Interviewer: The target is a PTS sugar transporter from Flaviflexus, with this sequence: MEKADSLVAALGGRENITRVEACITRIRVEVNALDPVSEDELKEAGAHGVVVQQNNVVQIVVGPDAEDVAEHMV

The starting nanobody, numbered sequentially along its chain, is: EVQLQASGGGLVQAGGSLRLSCAASRSILDLLLMGWYRQAPGKQRELVASITIYGDIFYPDSVKGRFAISRDNAENTVYLQMNSLKPEDTAVYYCNTFDNDDREFWGQGTQVTVSS

Predicted structure:
């Protein structure tokens, strides 16, 4: 899935991702480091909102296909 | 805890407008995202608008250009202005939010019915 691959790349690649969860329209991602995470690339990949939290959590609003997208990010 | 109260639904003719309100029981300044969803009978609940704590707004293509989300931080309320309504917009509309602890809260729905 191209959207899922683009989001993974914007998060610093699969090696930076430790957990992915979906809720309706958003994807909650836990990462090893925030430095490689690019909000601009997330928005280009289809994110309509990005909330970066200090505990290495990135919340991404992607739309109604969030669960399907998240399944392809793992 | 956050309690959300959605209101403003009703019956309207196609081409008409309605404004929905979602009043929160506490300050919305700490809520990471506020969203409006709708669900028609026999269908899955779908997002129709969202606004983040930073003010970033999203609309799906089905409502883009017709719906507008806004918030009033002083009133702890989020609005959905719905213009150019169509019969396919008929649904129960819900608001929701999530906080810093990943707790998700939903309001009860408000019915919107658009007649042809």
């Amino acid at each position: 899935m191209e959207k899922a691959d683009s989001l993974v790349a914007a998060l610093g690649g699969r090696e930076n991702i430790t957990r992915v969860e979906a809720c309706i329209t958003r994807i909650r991602v836990e990462v090893n480091a925030l430095d490689p995470v690019s909000e601009d690339e997330l928005k280009e990949a289809g994110a309509h909102g990005v909330v970066v939290q200090q505990n290495n959590v990135v919340q991404i609003v992607v739309g109604p296909d969030a669960e399907d997208v998240a399944e392809h990010m793992v | 805890e956050v309690q959300l109260q959605a209101s403003g639904g009703g019956l309207v003719q196609a081409g008409g407008s309605l404004r929905l309100s979602c009043a929160a029981s506490r300050s919305i300044l700490d809520l990471l995202l506020m969203g409006w969803y709708r669900q028609a009978p026999g269908k899955q609940r779908e997002l129709v608008a969202s606004i983040t704590i930073y003010g970033d707004i999203f609309y799906p293509d089905s409502v883009k250009g017709r719906f507008a989300i806004s918030r009033d931080n002083a009133e702890n309320t989020v609005y959905l202005q719905m213009n150019s309504l169509k019969p396919e917009d008929t649904a129960v509309y819900y608001c929701n939010t999530f906080d810093n602890d990943d707790r998700e809260f939903w309001g009860q729905g408000t019915q919107v019915t658009v007649s042809s």

Nothing here is measured; the structures and effects on binding are all computed.

The first variant is F58→V + F98→I. Binder F58 rests against target H48, and binder F98 against target R26 and Q59. What happens?

Designer: Predicted binding is weaker, so the starting design remains the reference, the best so far. The variant has no reliable placement on the target. Losing two aromatic rings may cost contact surface, but neither replacement can be singled out.

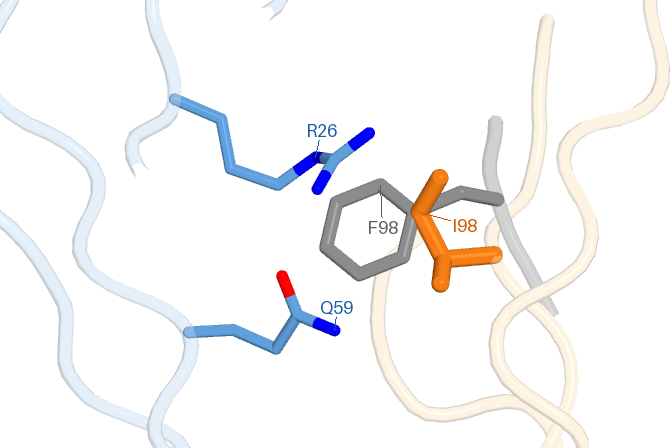
Binder F98→I beside target R26 and Q59, with the old side chain gray, the new one orange and target residues blue. Dashes in these pictures mark polar contacts in a single prediction; only those that persist from model to model count as bonds in the text.

Interviewer: What about F58→V + D102→Y? Besides that contact with target H48, this involves CDR3 residue D102, which forms a salt bridge with target R28 and a hydrogen bond with target Q59.

Designer: The modelled interaction gets weaker, and the pose is uncertain. Removing a charge pair could contribute, though the two replacements are not separated.

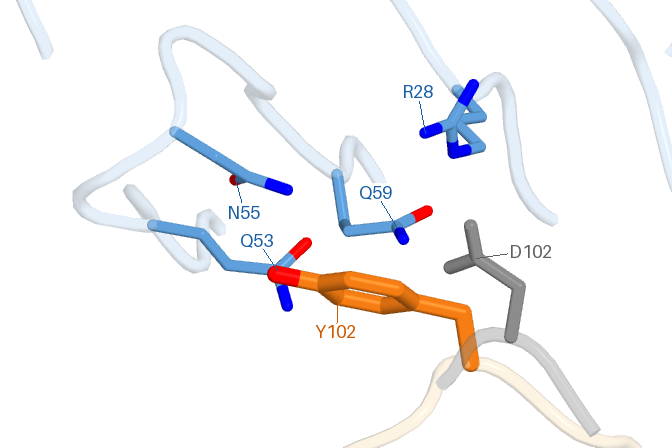
D102→Y, overlaid on the earlier design's pose, with target R28, Q53, N55 and Q59.

Interviewer: And F98→Y alone, at the position against target R26 and Q59?

Designer: That is predicted to diminish binding. Tyrosine adds only a hydroxyl, which may lack room or a partner here, but the structure is too uncertain to tell.

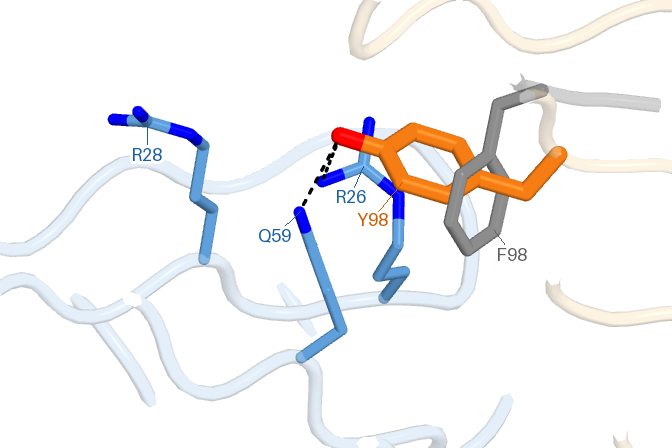
F98→Y with target R26, R28 and Q59.

Interviewer: Next is L33→Y + F98→I. L33, in CDR1, touches target V61, while binder F98 meets target R26 and Q59.

Designer: Predicted binding is stronger, and this becomes the reference. Y33 still touches target V61, and I98 keeps only target R26. Elsewhere, binder L47 reaches target H48, binder D102 gains a backbone hydrogen bond with target R26, and binder E104 bonds to target T25. The larger residue at 33 and smaller one at 98 may seat the nanobody better, although the credit belongs to the pair.

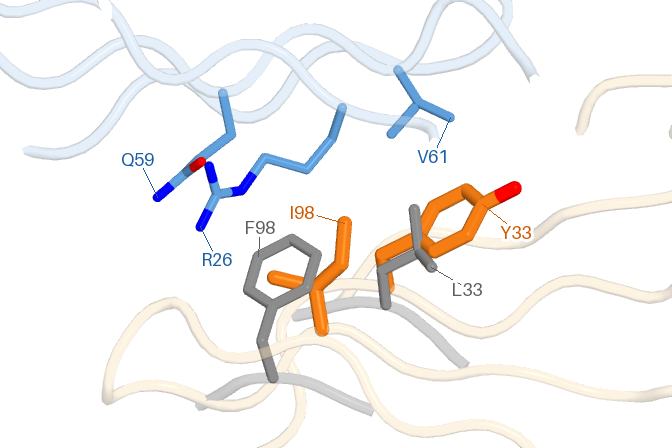
L33→Y + F98→I with target R26, Q59 and V61.

Interviewer: How does D102→N fare? The aspartate now has hydrogen bonds to target R26 and Q59, plus its salt bridge to target R28.

Designer: Predicted binding is reduced. Asparagine keeps both hydrogen bonds and still touches R28, but being neutral, it loses the salt bridge. For a side chain this small, the charge apparently helps.

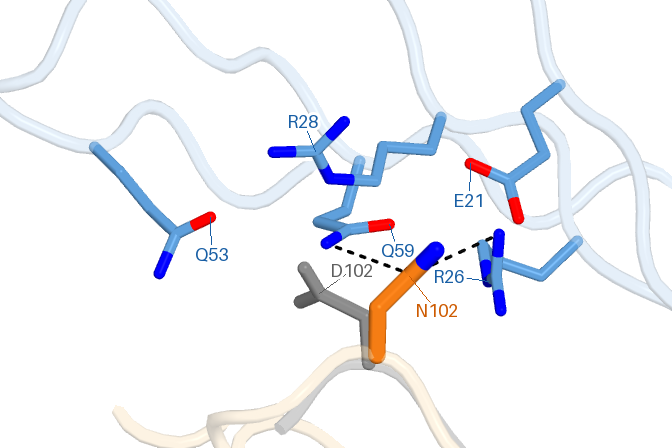
D102→N with target E21, R26, R28, Q53 and Q59.

Interviewer: Then Y54→D + D102→Y? Y54, in CDR2, lies against target V51 and hydrogen-bonds to the backbone of target V52. Binder D102 engages target R26, R28 and Q59.

Designer: The pair gives weaker predicted binding, with no dependable pose. Aspartate is probably a poor substitute for a ring covering a valine, though its share of the loss is unknown.

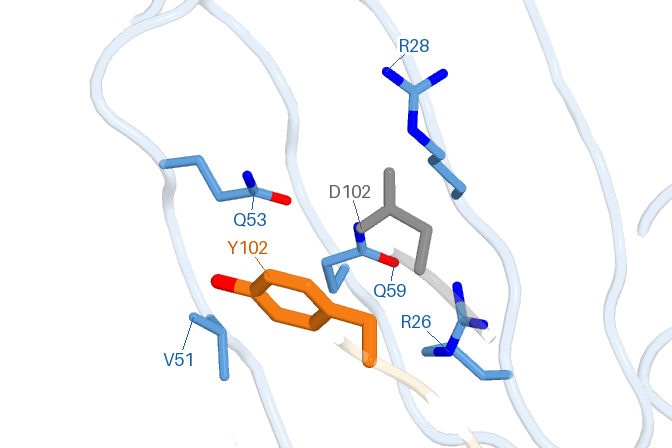
D102→Y with target R26, R28, V51, Q53 and Q59.

Interviewer: Consider E104→W. This CDR3 glutamate touches target I24 and hydrogen-bonds to both the backbone and side chain of target T25.

Designer: The modelled interaction gets far weaker, and the nanobody's position becomes unclear. A carboxylate can accept hydrogen bonds from a backbone amide and a threonine hydroxyl together. Tryptophan cannot, so an anchor on this target loop is probably lost.

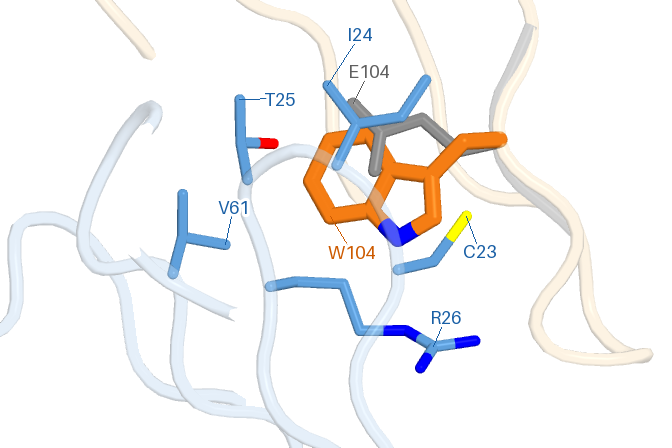
E104→W, overlaid on the earlier design's pose, with target C23, I24, T25, R26 and V61.

Interviewer: What of S50→T + T52→R in CDR2? The serine just grazes target H48, and the threonine sits against target V51.

Designer: Predicted binding is greatly reduced. No trustworthy arrangement emerges, but both replacements add bulk, and a long, charged arginine may fit badly beside the valine.

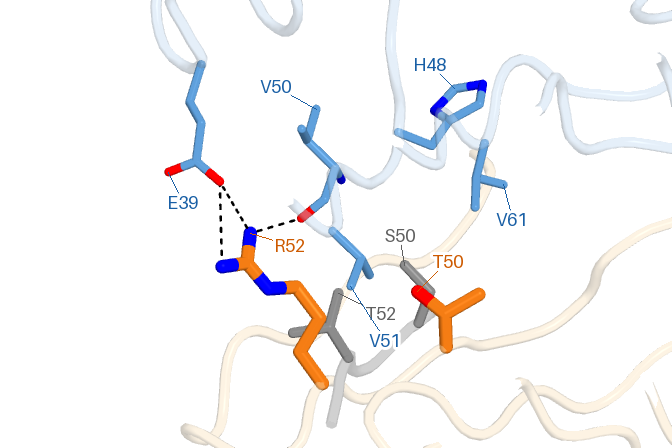
S50→T + T52→R with target E39, H48, V50, V51 and V61.

Interviewer: And T52→I, at that same contact with target V51?

Designer: It is predicted to diminish binding. Isoleucine touches target G49 as well as V51, and binder S50 gains a hydrogen bond to the backbone of target H48. Those added contacts do not explain the loss.

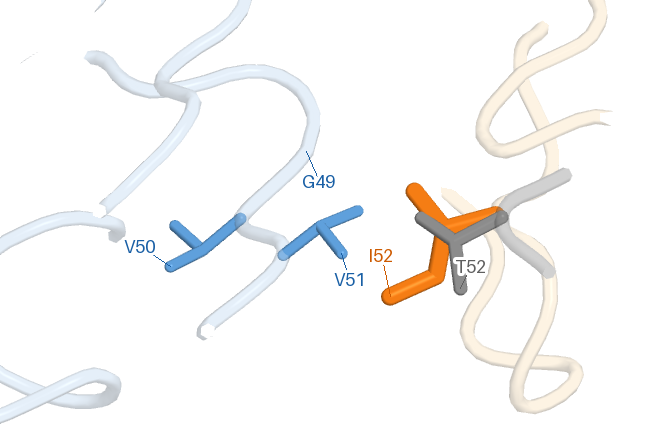
T52→I with target G49, V50 and V51.

Interviewer: R103→E reverses a charge in CDR3, where the arginine has no consistent contact with the target. What follows?

Designer: Predicted binding is improved, so E103 joins the reference. The glutamate has no lasting contact either. A more negative loop might suit a surface bearing target R26 and R28, but that is only an inference.

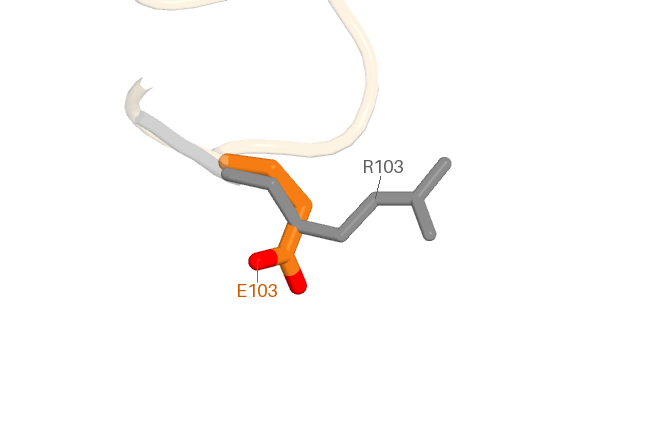
R103→E, with no target residue close enough to be drawn.

Interviewer: How about Y54→L, replacing the tyrosine that meets target V51 and the backbone of target V52?

Designer: The modelled interaction gets weaker. Leucine makes no persistent contact, and binder E104 loses touch with target C23. Being hydrophobic seems insufficient at 54; tyrosine's reach, and perhaps its hydroxyl, appear to count.

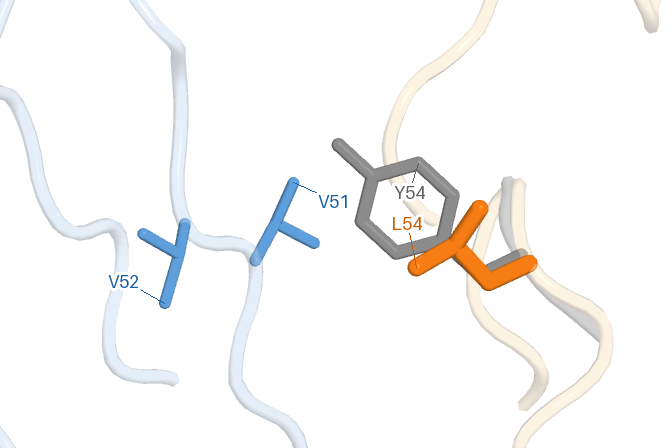
Y54→L with target V51 and V52.

Interviewer: Next comes F58→M in CDR2, where the ring leans on target H48.

Designer: This is predicted to boost binding and is carried forward. Methionine touches target K43, A47 and H48. Binder Y33 adds target G49, while binder Y37 gains a hydrogen bond to target H48 and stops resting against target T25. Binder E104 loses contact with target C23. A flexible chain may follow this surface better than a rigid ring, letting its neighbours settle around the histidine.

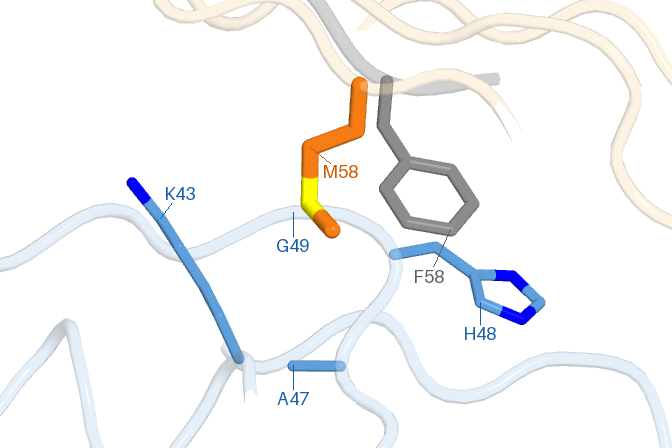
F58→M with target K43, A47, H48 and G49.

Interviewer: What does Y54→L + D56→Y do? Binder Y54 still meets target V51 and V52, and binder D56 sits near target E39, another negative charge.

Designer: Predicted binding is much weaker, and the pose is unresolved. Any relief of repulsion is outweighed. Y54→L is already unfavorable alone in the previous reference, and a bulky residue at 56 may add to the cost.

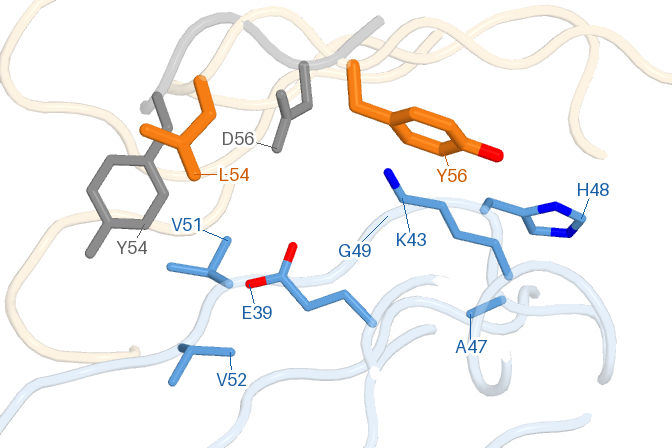
Y54→L + D56→Y with target E39, K43, A47, H48, G49, V51 and V52.

Interviewer: Now M58→V + D102→Y. The methionine contacts target K43, A47 and H48; the aspartate pairs with target R28 and hydrogen-bonds to target R26 and Q59.

Designer: The modelled interaction gets stronger, making this the reference. V58 only brushes methionine's partners. Y102 gives up the salt bridge but keeps the backbone bond with target R26, lies against target Q53 and Q59, and hydrogen-bonds to Q53. Binder Y33 and Y37 now both press against target H48. Some contacts go: binder L32 with target Q59, binder T52 with target V51, and the hydrogen bond from binder Y54 to target V52.

Tyrosine's broad ring and hydroxyl suit the glutamines and may repay the lost charge pair, though neither replacement is isolated. The same two residues reduce predicted binding in the starting design, so their value appears to depend on the replacements adopted since.

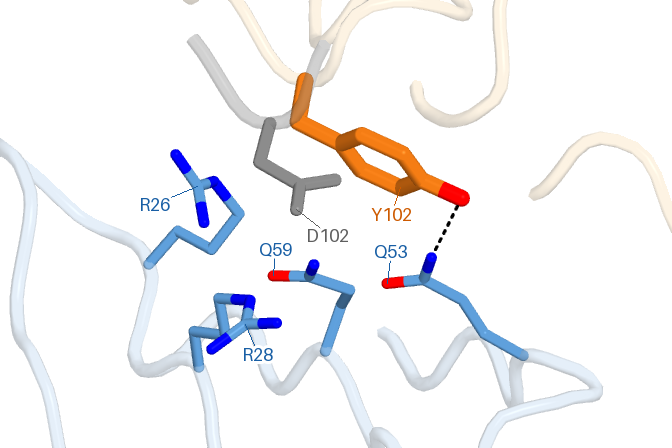
D102→Y with target R26, R28, Q53 and Q59.

Interviewer: And S50→N? In this reference, the serine hydrogen-bonds to the backbone of target H48.

Designer: Predicted binding is sharply reduced, with no credible placement. Serine's short side chain probably fits a tight space where asparagine, although also polar, is too large.

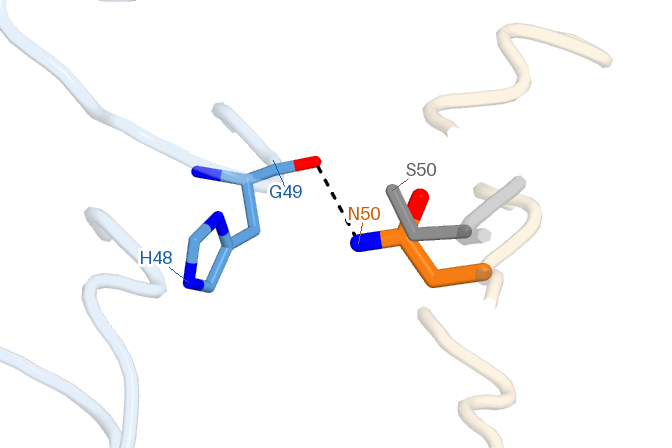
S50→N with target H48 and G49.

Interviewer: What happens with E104→Y? The glutamate lies against target I24 and T25 and keeps its hydrogen bonds to the latter.

Designer: Far weaker binding is predicted, and the pose is again doubtful. As with tryptophan, the likely reason is that a bulky aromatic cannot reproduce the carboxylate's hold on that loop.

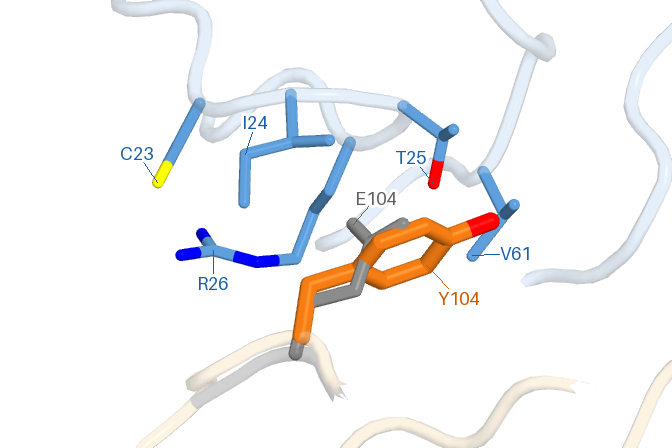
E104→Y, overlaid on the earlier design's pose, with target C23, I24, T25, R26 and V61.

Interviewer: And L32→A + D101→Y? L32, in CDR1, only skims target V51, and D101, in CDR3, has no regular partner on the target.

Designer: Predicted binding is essentially unchanged, so the reference stays. A32 still skims that valine, and Y101 finds no stable partner. Binder T52 gains contact with target G49, and binder Y54 regains its bond to target V52. Binder Y102 leans on target R26 but loses its hydrogen bond to target Q53. Both replaced positions seem peripheral, and the shifts elsewhere may cancel.

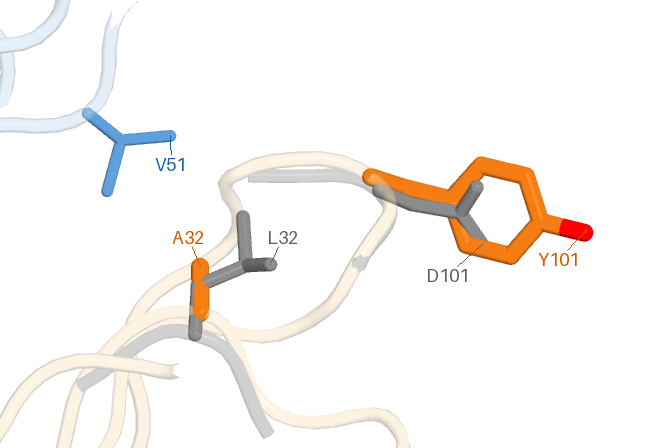
L32→A + D101→Y with target V51.

Interviewer: Which design comes out best overall?

Designer: The one carrying L33→Y + F58→V + F98→I + D102→Y + R103→E. Its predicted binding is far stronger than the starting design's, and its interface is modelled with confidence. Its sequence is: EVQLQASGGGLVQAGGSLRLSCAASRSILDLLYMGWYRQAPGKQRELVASITIYGDIVYPDSVKGRFAISRDNAENTVYLQMNSLKPEDTAVYYCNTIDNDYEEFWGQGTQVTVSS

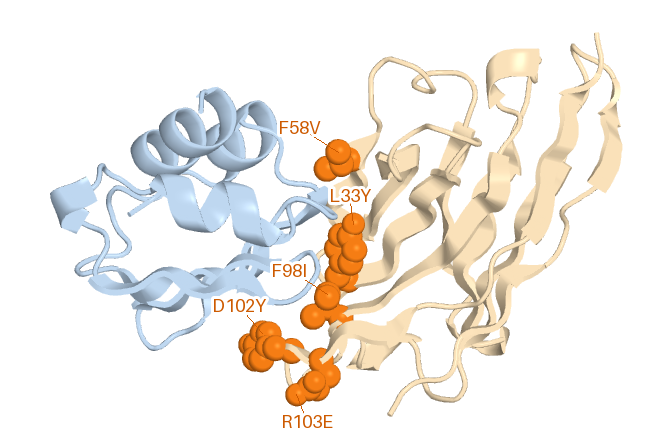
The whole final complex, with the target pale blue, the binder pale orange and side chains that differ from the start as orange spheres.

Interviewer: So what does this target want from a binder?

Designer: The predictions favor glutamate at binder 104, to hydrogen-bond with target T25, and a small serine at binder 50, against the backbone of target H48. Binder Y33, Y37 and L47 surround that histidine, with Y33 also covering target G49 and V61. Tyrosine is preferred at binder 54, against target V51, and threonine fares better than isoleucine at binder 52.

Other preferences in the binder come as pairs: Y33 with I98, and V58 with a Y102 that meets target Q53 and Q59. The second pair is favored only in the design already carrying Y33, I98 and E103. At 103, glutamate is favored over arginine even without direct contact.

The predictions argue against aromatics at 104, larger side chains at 50, and shorter substitutes for Y54. They also caution against judging a replacement by added contacts alone, or dismissing it after seeing it in only one background.